Engineer: The target is a phage protein from Pseudomonadota: MAKVDFKKAKNITKAGAPVERDVKWSVEVTSENLEQLKSVTDNSNLSVGDQVELEGQVFVKRMSFKASRDASKAFEWDIDYEDVEKSKLKSVDSDQLQATQLLGTICEDAQGTPFFSSAQDVYDSDPSFIAALYQLADDVNNFMGKLVKKNSNETNSSVNSSSTESVAAPLKKQSKK

The starting minibinder is: MPDDKPLAEYTDAEWQAKIDRALASDEGPGPRVFLKAAQERGFGLELKRILYEQALDFYEARQ

Structure prediction before any mutation:
């Protein structure tokens, strides 16, 4: 029987309460991490070059306003003051964006204690671990689209896709003039 | 015109509807170009919201 703790429910921020998630990733055993990996996995038979499957638990929350503002700094715009519709996204610092997203969403406990202390901690982490964490953060936050279907304002035109074609052929590039 | 409701109070569904209208409009406001950039990169709702708000900050700062 579940009881609602109204103090905890009232204290949920707009960023949402952290939710527990399992994270799984794989690392390669190196001479530098061999002894740590033996200890963490309780497996004395590890050898340099092995692939080790790891798992743990983190908590994931929705991004706060401050975290969202920090993430927005990864986007650099070229604004056309005479015709805003000609403005364009000049660059995205993908490493900074990912780091700020993880800093703002991955927690070590249900109270929202940040898992990472800084962007540098993210940059220094195993890439496989970061990719697994990002997938968890994305599942909760919707950072990357899953081909989101548009509602109500959808301008669905019938797609004329009845043309017959052989779809299997590997294509030899042939310029047509 | 002042906003009837602060954007911080929008639900995800309300944000999605607002973004969908901005993308579909032929007379779209400035946020449309920001949202198209997000769409081309495969961003989901949260990053589209961030870019929408960034666009609005730009326009408000120019006044």
């Amino acid at each position: 029987m579940a009881k609602v703790d109204f103090k905890k429910a009232k204290n949920i921020t707009k960023a949402g309460a952290p939710v527990e998630r399992d994270v799984k990733w794989s690392v390669e055993v190196t001479s530098e991490n061999l002894e740590q990996l033996k200890s963490v996995t309780d497996n004395s038979n590890l050898s340099v070059g092995d692939q080790v499957e790891l798992e743990g638990q983190v908590f994931v929350k929705r991004m706060s306003f401050k975290a969202s503002r920090d993430a927005s700094k990864a986007f650099e715009w070229d604004i056309d003051y005479e015709d805003v519709e000609k403005s364009k996204l000049k660059s995205v610092d993908s490493d900074q964006l990912q780091a700020t997203q993880l800093l703002g969403t991955i927690c070590e406990d249900a109270q929202g204690t940040p898992f990472f202390s800084s962007a540098q901690d993210v940059y220094d982490s195993d890439p496989s671990f970061i990719a697994a964490l990002y997938q968890l953060a994305d599942d909760v936050n919707n950072f990357m689209g899953k081909l989101v279907k548009k509602n109500s304002n959808e301008t669905n035109s019938s797609v004329n896709s009845s043309s017959t074609e052989s779809v299997a052929a590997p294509l030899k590039k042939q310029s047509k003039k | 015109m002042p906003d009837d409701k602060p954007l911080a109070e929008y639900t995800d569904a309300e944000w999605q509807a607002k973004i969908d209208r901005a993308l579909a409009s032929d007379e779209g406001p400035g946020p449309r170009v920001f949202l198209k950039a997000a769409q081309e990169r495969g961003f989901g709702l949260e990053l589209k919201r961030i870019l929408y708000e960034q666009a609005l900050d730009f326009y408000e700062a120019r006044q």

Analyst: All structures and outcomes here come from comparing computed predictions, with nothing measured.

Engineer: The first mutant carries E9->D, A24->L, L47->F and R62->H. Binder L47 touches target F143 and binder R62 touches target Y81, while E9 and A24 make no steady contact. Would you keep it or drop it?

Analyst: Drop it; predicted binding suffers badly. It has no reliable placement on the target, and the loss can't be assigned to any one substitution.

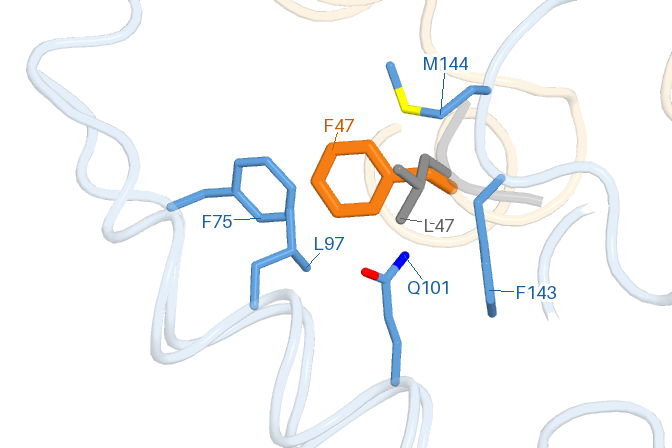
L47->F overlaid on the earlier pose near target F75, F143 and M144, with the old side chain gray, the new one orange and target residues blue. The close-ups each come from a single predicted structure, whose polar contacts are dashed; a bond that most other predictions lack is treated as absent in the text.

Engineer: Suppose F34->I, E46->W, Q54->L and D57->F go in. F34 lies against target W77 and I79, Q54 hydrogen-bonds to target S72 and W77, and E46 and D57 form salt bridges with target R62 and R69, respectively. What happens?

Analyst: Predicted binding weakens greatly, and the pose is uncertain. Removing an aromatic ring and several polar pairings together may be too much.

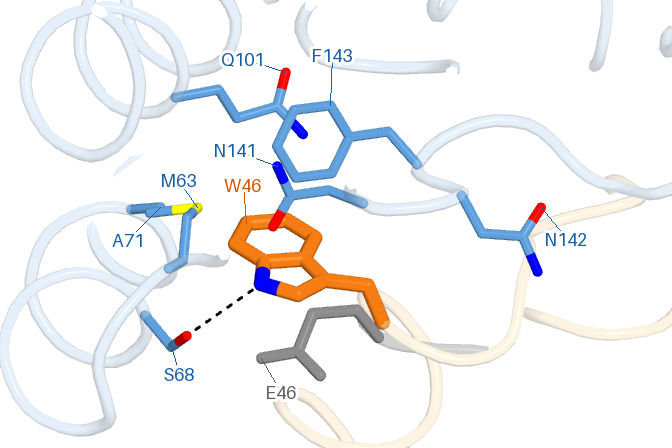
E46->W near target M63, S68, N142 and F143.

Engineer: Take R32->E, R41->F, R49->P and Y59->F. R32 grazes target E85, R41 meets target L89 and V92, R49 hydrogen-bonds to target S68, and Y59 touches target V84. True or false: this mutant and the start bind about equally?

Analyst: False; it is predicted to bind far worse, with no dependable pose. Proline could disrupt the binder's third helix, though its effect isn't isolated.

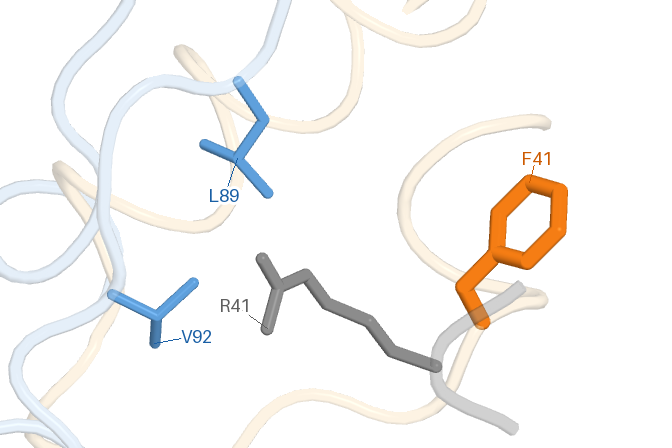
R41->F overlaid on the earlier pose beside target L89 and V92.

Engineer: Does R21->N enhance binding? R21, in the binder's first helix, has no steady target contact.

Analyst: No, it reduces predicted binding and leaves the placement unclear. The contacts don't explain why.

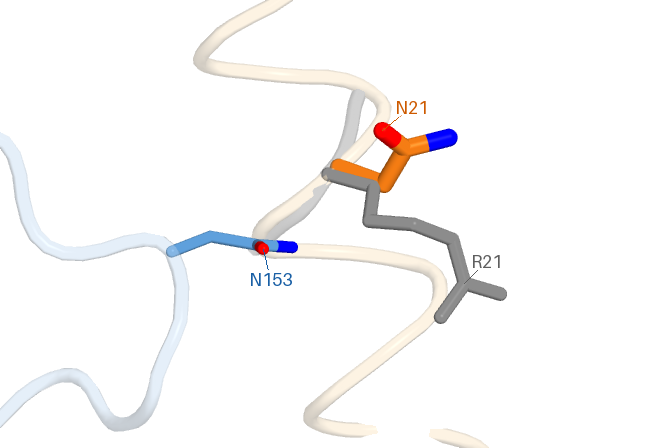
R21->N overlaid on the earlier pose, with target N153.

Engineer: Is a mutant with R21->H, R41->V, G42->A and F43->E worth synthesizing for tighter binding? In the loop after R41, G42 forms a backbone hydrogen bond with target G145, and F43 rests against target F75 and M144.

Analyst: No, it is expected to bind far worse and can't be placed reliably. A charge facing those hydrophobic residues is one plausible cause.

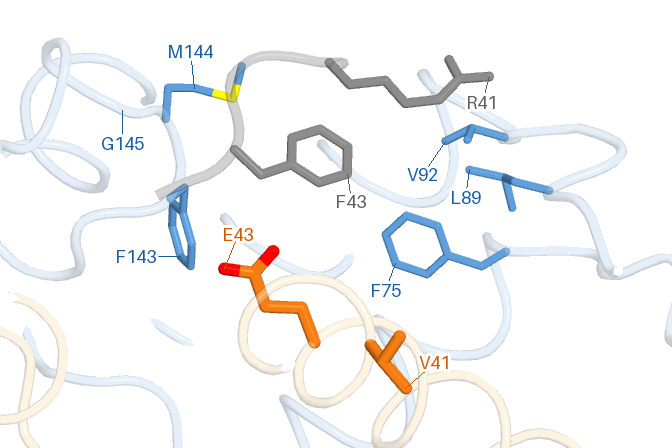
R41->V and F43->E overlaid on the earlier pose near target F75, L89, V92 and M144.

Engineer: Would you keep or drop I50->N? I50, in the binder's third helix, sits against target S68 and S72.

Analyst: Drop it; computed binding falls sharply, leaving no trustworthy pose. Although serines are polar, this spot seems to need isoleucine's nonpolar bulk. Asparagine also suits helices less well.

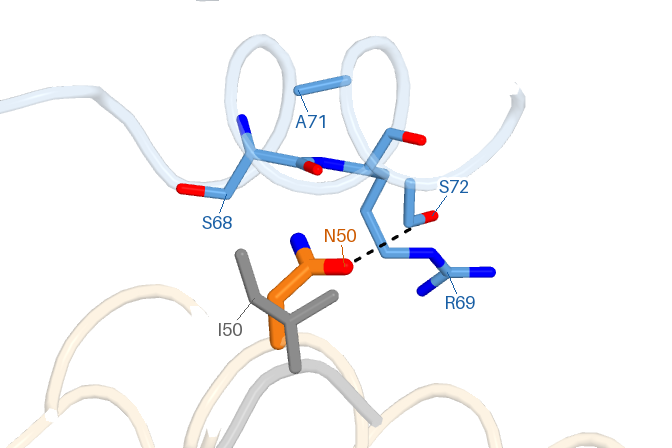
I50->N near target S68, R69, A71 and S72.

Engineer: Suppose E46->M is introduced. Besides its salt bridge to target R62, E46 hydrogen-bonds to target S68, touches target F143 and pairs backbones with target N142. What happens?

Analyst: Predicted binding improves, making this the current lead. M46 keeps the N142 and F143 contacts but gives up the salt bridge and the S68 bond. The pose shifts, bringing binder P29 against target V84 and binder V33 against target E85. A flexible nonpolar chain may suit the space beside F143 better than a charge that must shed water.

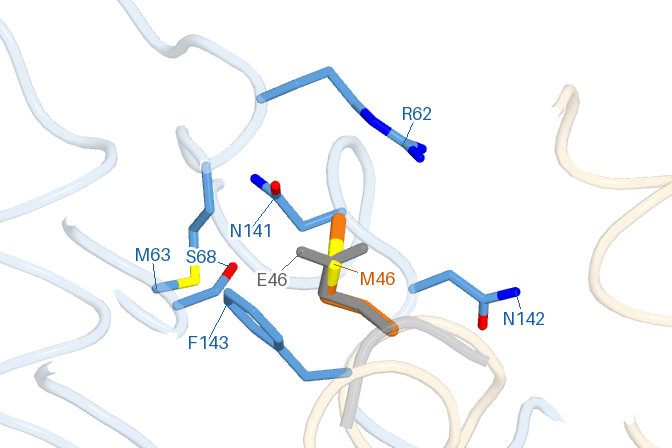
E46->M near target R62, S68, N142 and F143.

Engineer: F43->Y adds a hydroxyl to the ring touching target F75 and M144. True or false: it binds about as well as the current lead?

Analyst: False; it is predicted to bind better, so Y43 joins M46 in the current lead. It touches the same partners, and the pose shifts again. The ring may sit more favorably, but no new contact explains the gain.

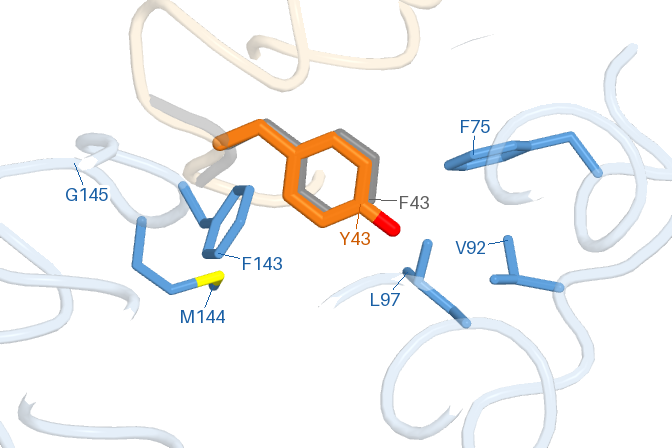
F43->Y near target F75, L97 and M144.

Engineer: Does V33->I enhance binding? V33, in the binder's second helix, now touches target E85 and S87.

Analyst: No, modelled binding is about the same, so V33 stays. I33 retains only the E85 contact, suggesting that the extra carbon adds little.

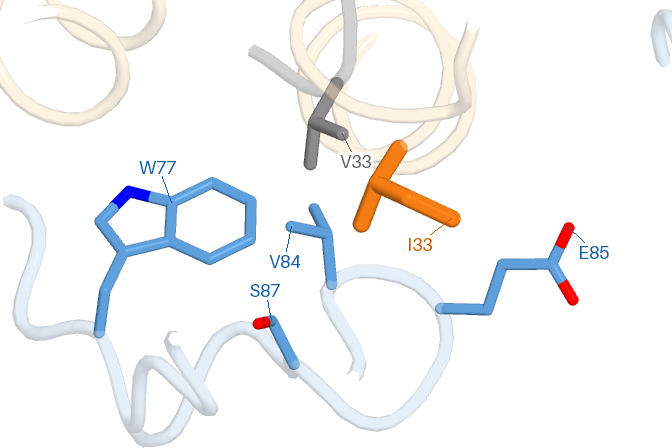
V33->I near target V84, E85 and S87.

Engineer: Is the combination of D12->Q, Y43->E, L45->Y and E53->L worth making? D12 forms a salt bridge with target R62, Y43 meets target F75 and M144, L45 pairs backbones with target N142, and E53 has no steady partner.

Analyst: No, predicted binding is much worse, and the pose is unresolved. Glutamate at binder position 43 is again a suspect, though again it comes with other substitutions.

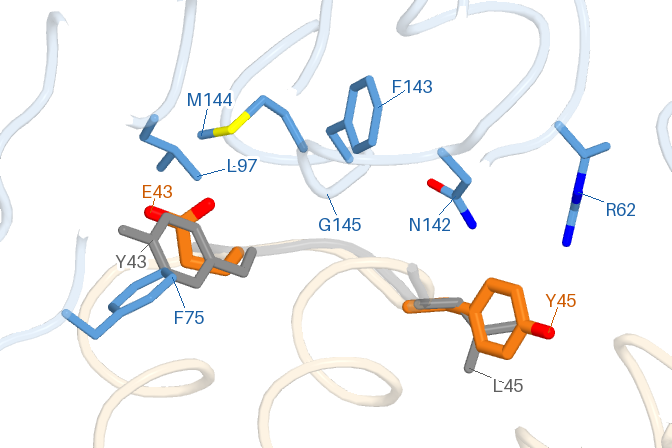
Y43->E and L45->Y overlaid on the earlier pose near target F75, N142 and M144.

Engineer: L51, in the binder's third helix, leans on target F75. Keep or drop L51->M?

Analyst: Drop it; predicted binding suffers. M51 reaches target W77 as well as F75, but touching more needn't mean fitting better. Leucine's branched, less flexible shape may match this surface more closely.

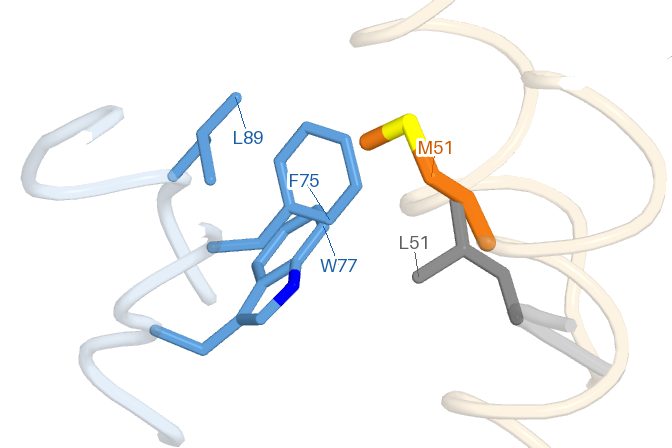
L51->M near target F75, W77 and L89.

Engineer: Suppose R41->K, Y43->M, G44->A and F58->Q are combined. R41 touches target L89 and V92, Y43 meets target F75 and M144, G44 pairs backbones with target F143, and F58 covers target W77 and I79. What then?

Analyst: Binding is expected to weaken greatly, with no credible placement. Losing two aromatic rings could strip away packing, and alanine could strain the loop, but these effects can't be separated.

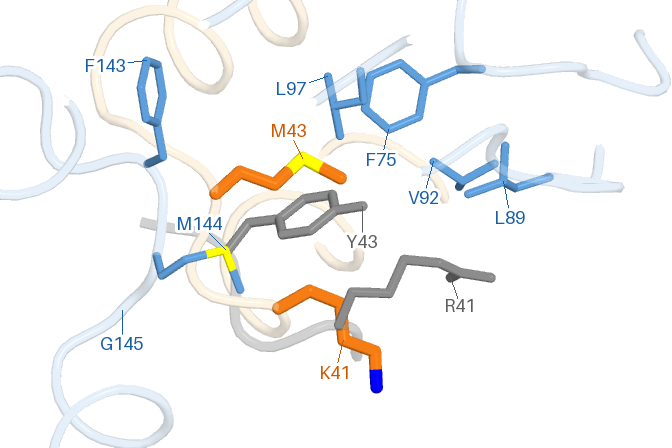
R41->K and Y43->M overlaid on the earlier pose near target F75, L89, V92 and M144.

Engineer: F34->Y alters the second-helix ring lying against target W77 and I79. True or false: this mutant and the current lead bind about equally?

Analyst: False; it binds worse in the prediction. Y34 keeps W77 but loses I79, while binder V33 picks up W77. The hydroxyl that helps at position 43 may be hard to accommodate on this nonpolar patch.

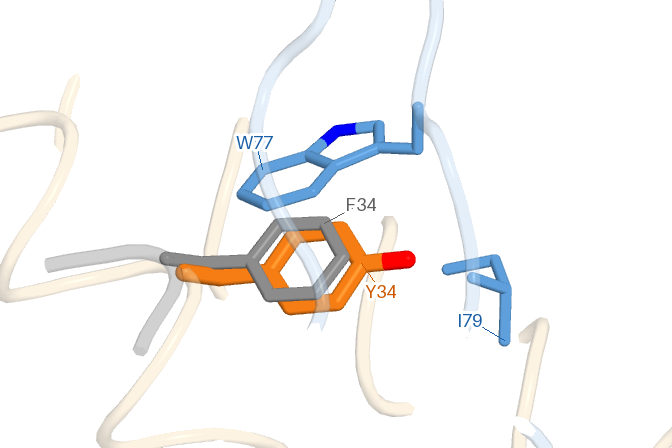
F34->Y beside target W77 and I79.

Engineer: Do F34->W, G42->V, L51->I and Y59->W together enhance binding? On the target, F34 contacts W77 and I79, G42 bonds to G145, L51 meets F75, and Y59 touches V84.

Analyst: No, they greatly reduce predicted binding and leave the pose in doubt. Valine may distort a turn that suits glycine, or the tryptophans may crowd the interface.

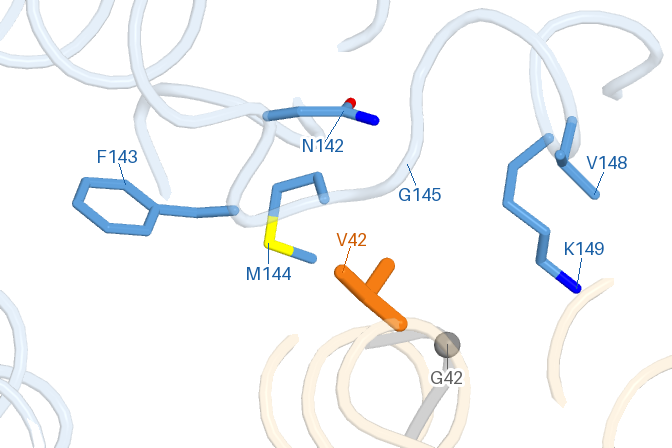
G42->V near target M144, G145 and V148.

Engineer: Is a mutant with G28->N, P29->M, G30->F and E53->L worth synthesizing? At the start of the binder's second helix, P29 touches target E85 and G30 just brushes target V84. G28 and E53 lack steady partners.

Analyst: Yes, likely; predicted binding improves, and all four enter the current lead. M29 meets target V84 and E85, F30 nestles against target I79, Y81 and V84, and L53 reaches target F65. N28 has no steady contact. Binder Q54 adds packing against target S72 and a hydrogen bond to the backbone of target F75, while binder V33 and Y59 lose target E85 and V84, respectively. Covering more hydrophobic surface probably helps, but no single substitution can take the credit.

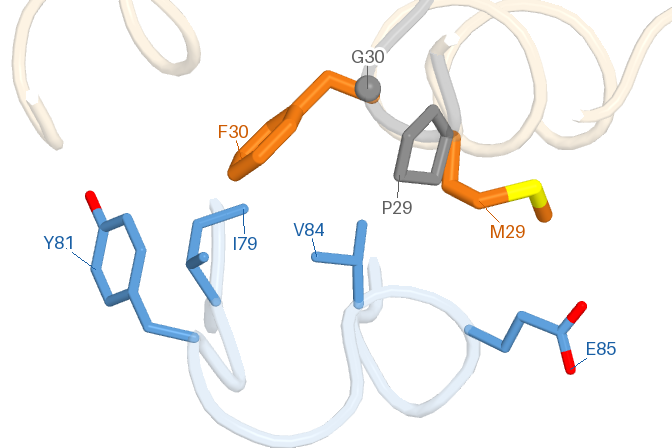
G30->F and P29->M near target I79, Y81, V84 and E85, with the old binder overlaid on the new pose.

Engineer: Would you keep or drop F30->W, which enlarges the ring against target I79, Y81 and V84?

Analyst: Either way; predicted binding hardly shifts, so F30 stays. W30 touches the same residues, while binder V33 regains target E85 and binder M29 loses target V84. Phenylalanine seems large enough already.

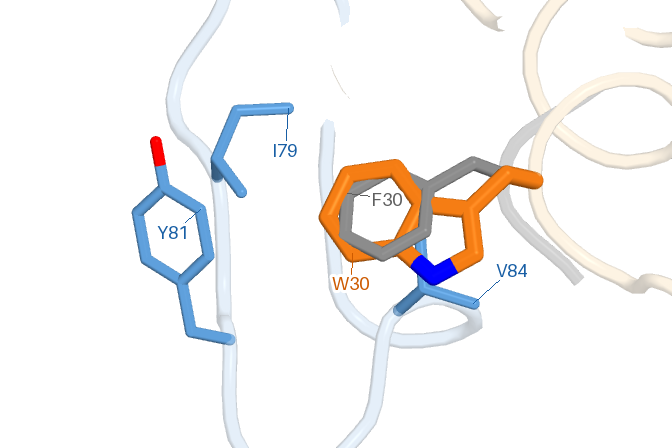
F30->W beside target I79, Y81 and V84.

Engineer: Suppose L45->A is introduced. L45 opens the binder's third helix and shares a backbone hydrogen bond with target N142. What happens?

Analyst: Little change in binding is predicted, and the current lead keeps L45. A45 makes the same bond, which suggests that the backbone matters more here than leucine's bulk.

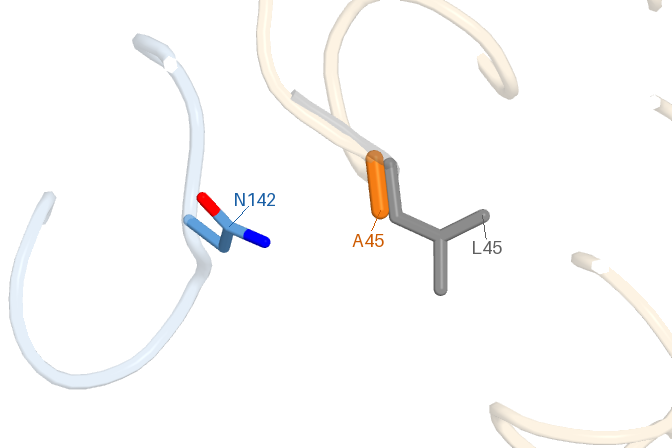
L45->A beside target N142.

Engineer: L47->T puts a small polar residue where leucine touches target F143. True or false: it binds about as well as the current lead?

Analyst: True, the predictions are about equal, so L47 stays. T47 still touches F143 and adds hydrogen bonds to that residue's backbone and to target Q101. These may offset the lost nonpolar bulk.

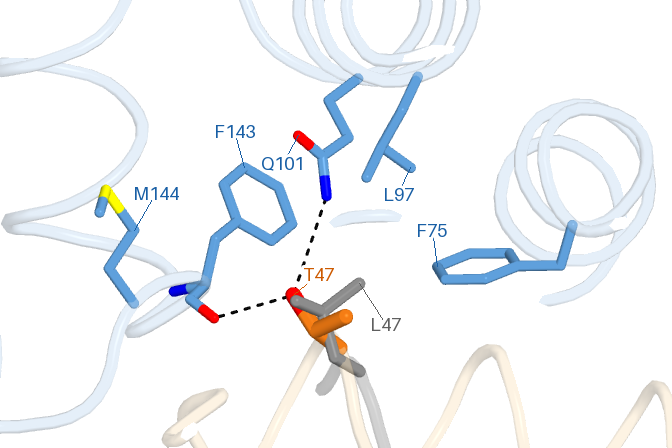
L47->T near target L97, Q101 and F143.

Engineer: Which design is best overall?

Analyst: The one carrying G28->N, P29->M, G30->F, F43->Y, E46->M and E53->L. It is predicted to bind far better than the start, with a confidently modelled interface: MPDDKPLAEYTDAEWQAKIDRALASDENMFPRVFLKAAQERGYGLMLKRILYLQALDFYEARQ

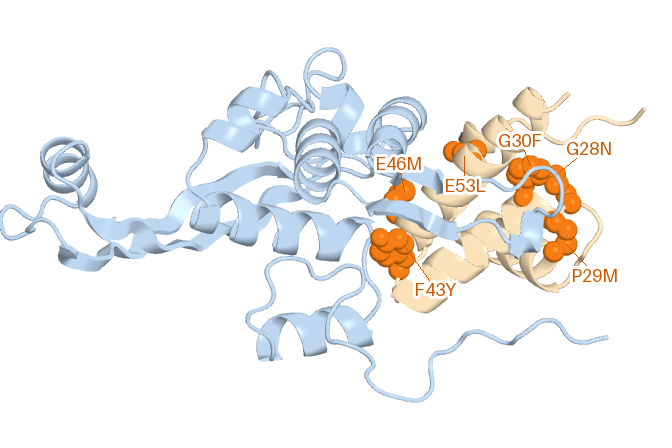
The final complex, with the target pale blue, the binder pale orange and side chains that differ from the start as orange spheres.

Engineer: What does this target want from a binder?

Analyst: The predictions favor well-fitted nonpolar coverage. Binder F34 and F58 cover target W77 and I79, while binder Y43 and L51 cover target F75. Phenylalanine beats tyrosine at 34, the reverse holds at 43, and leucine beats methionine at 51. Methionine is preferred to glutamate at 46, where it finally touches target M63, N141 and F143. Methionine at 29, an aromatic ring at 30 and leucine at 53 are favored as a group, extending coverage around target Y81, V84 and F65.

The favored design also pairs the backbone of binder positions 42 and 44 to 46 with the target loop from N142 to G145. It retains binder Q54's hydrogen bonds and the salt bridges from binder D12 and D57 to target R62 and R69, though their individual worth is untested. Isoleucine at 33, alanine at 45 and threonine at 47 are tolerated.

The predictions argue against asparagine at binder position 50 and, less strongly, at 21. Glutamate at 43, proline at 49 and replacements for G42 or G44 also look best avoided, although that evidence comes only from combined substitutions.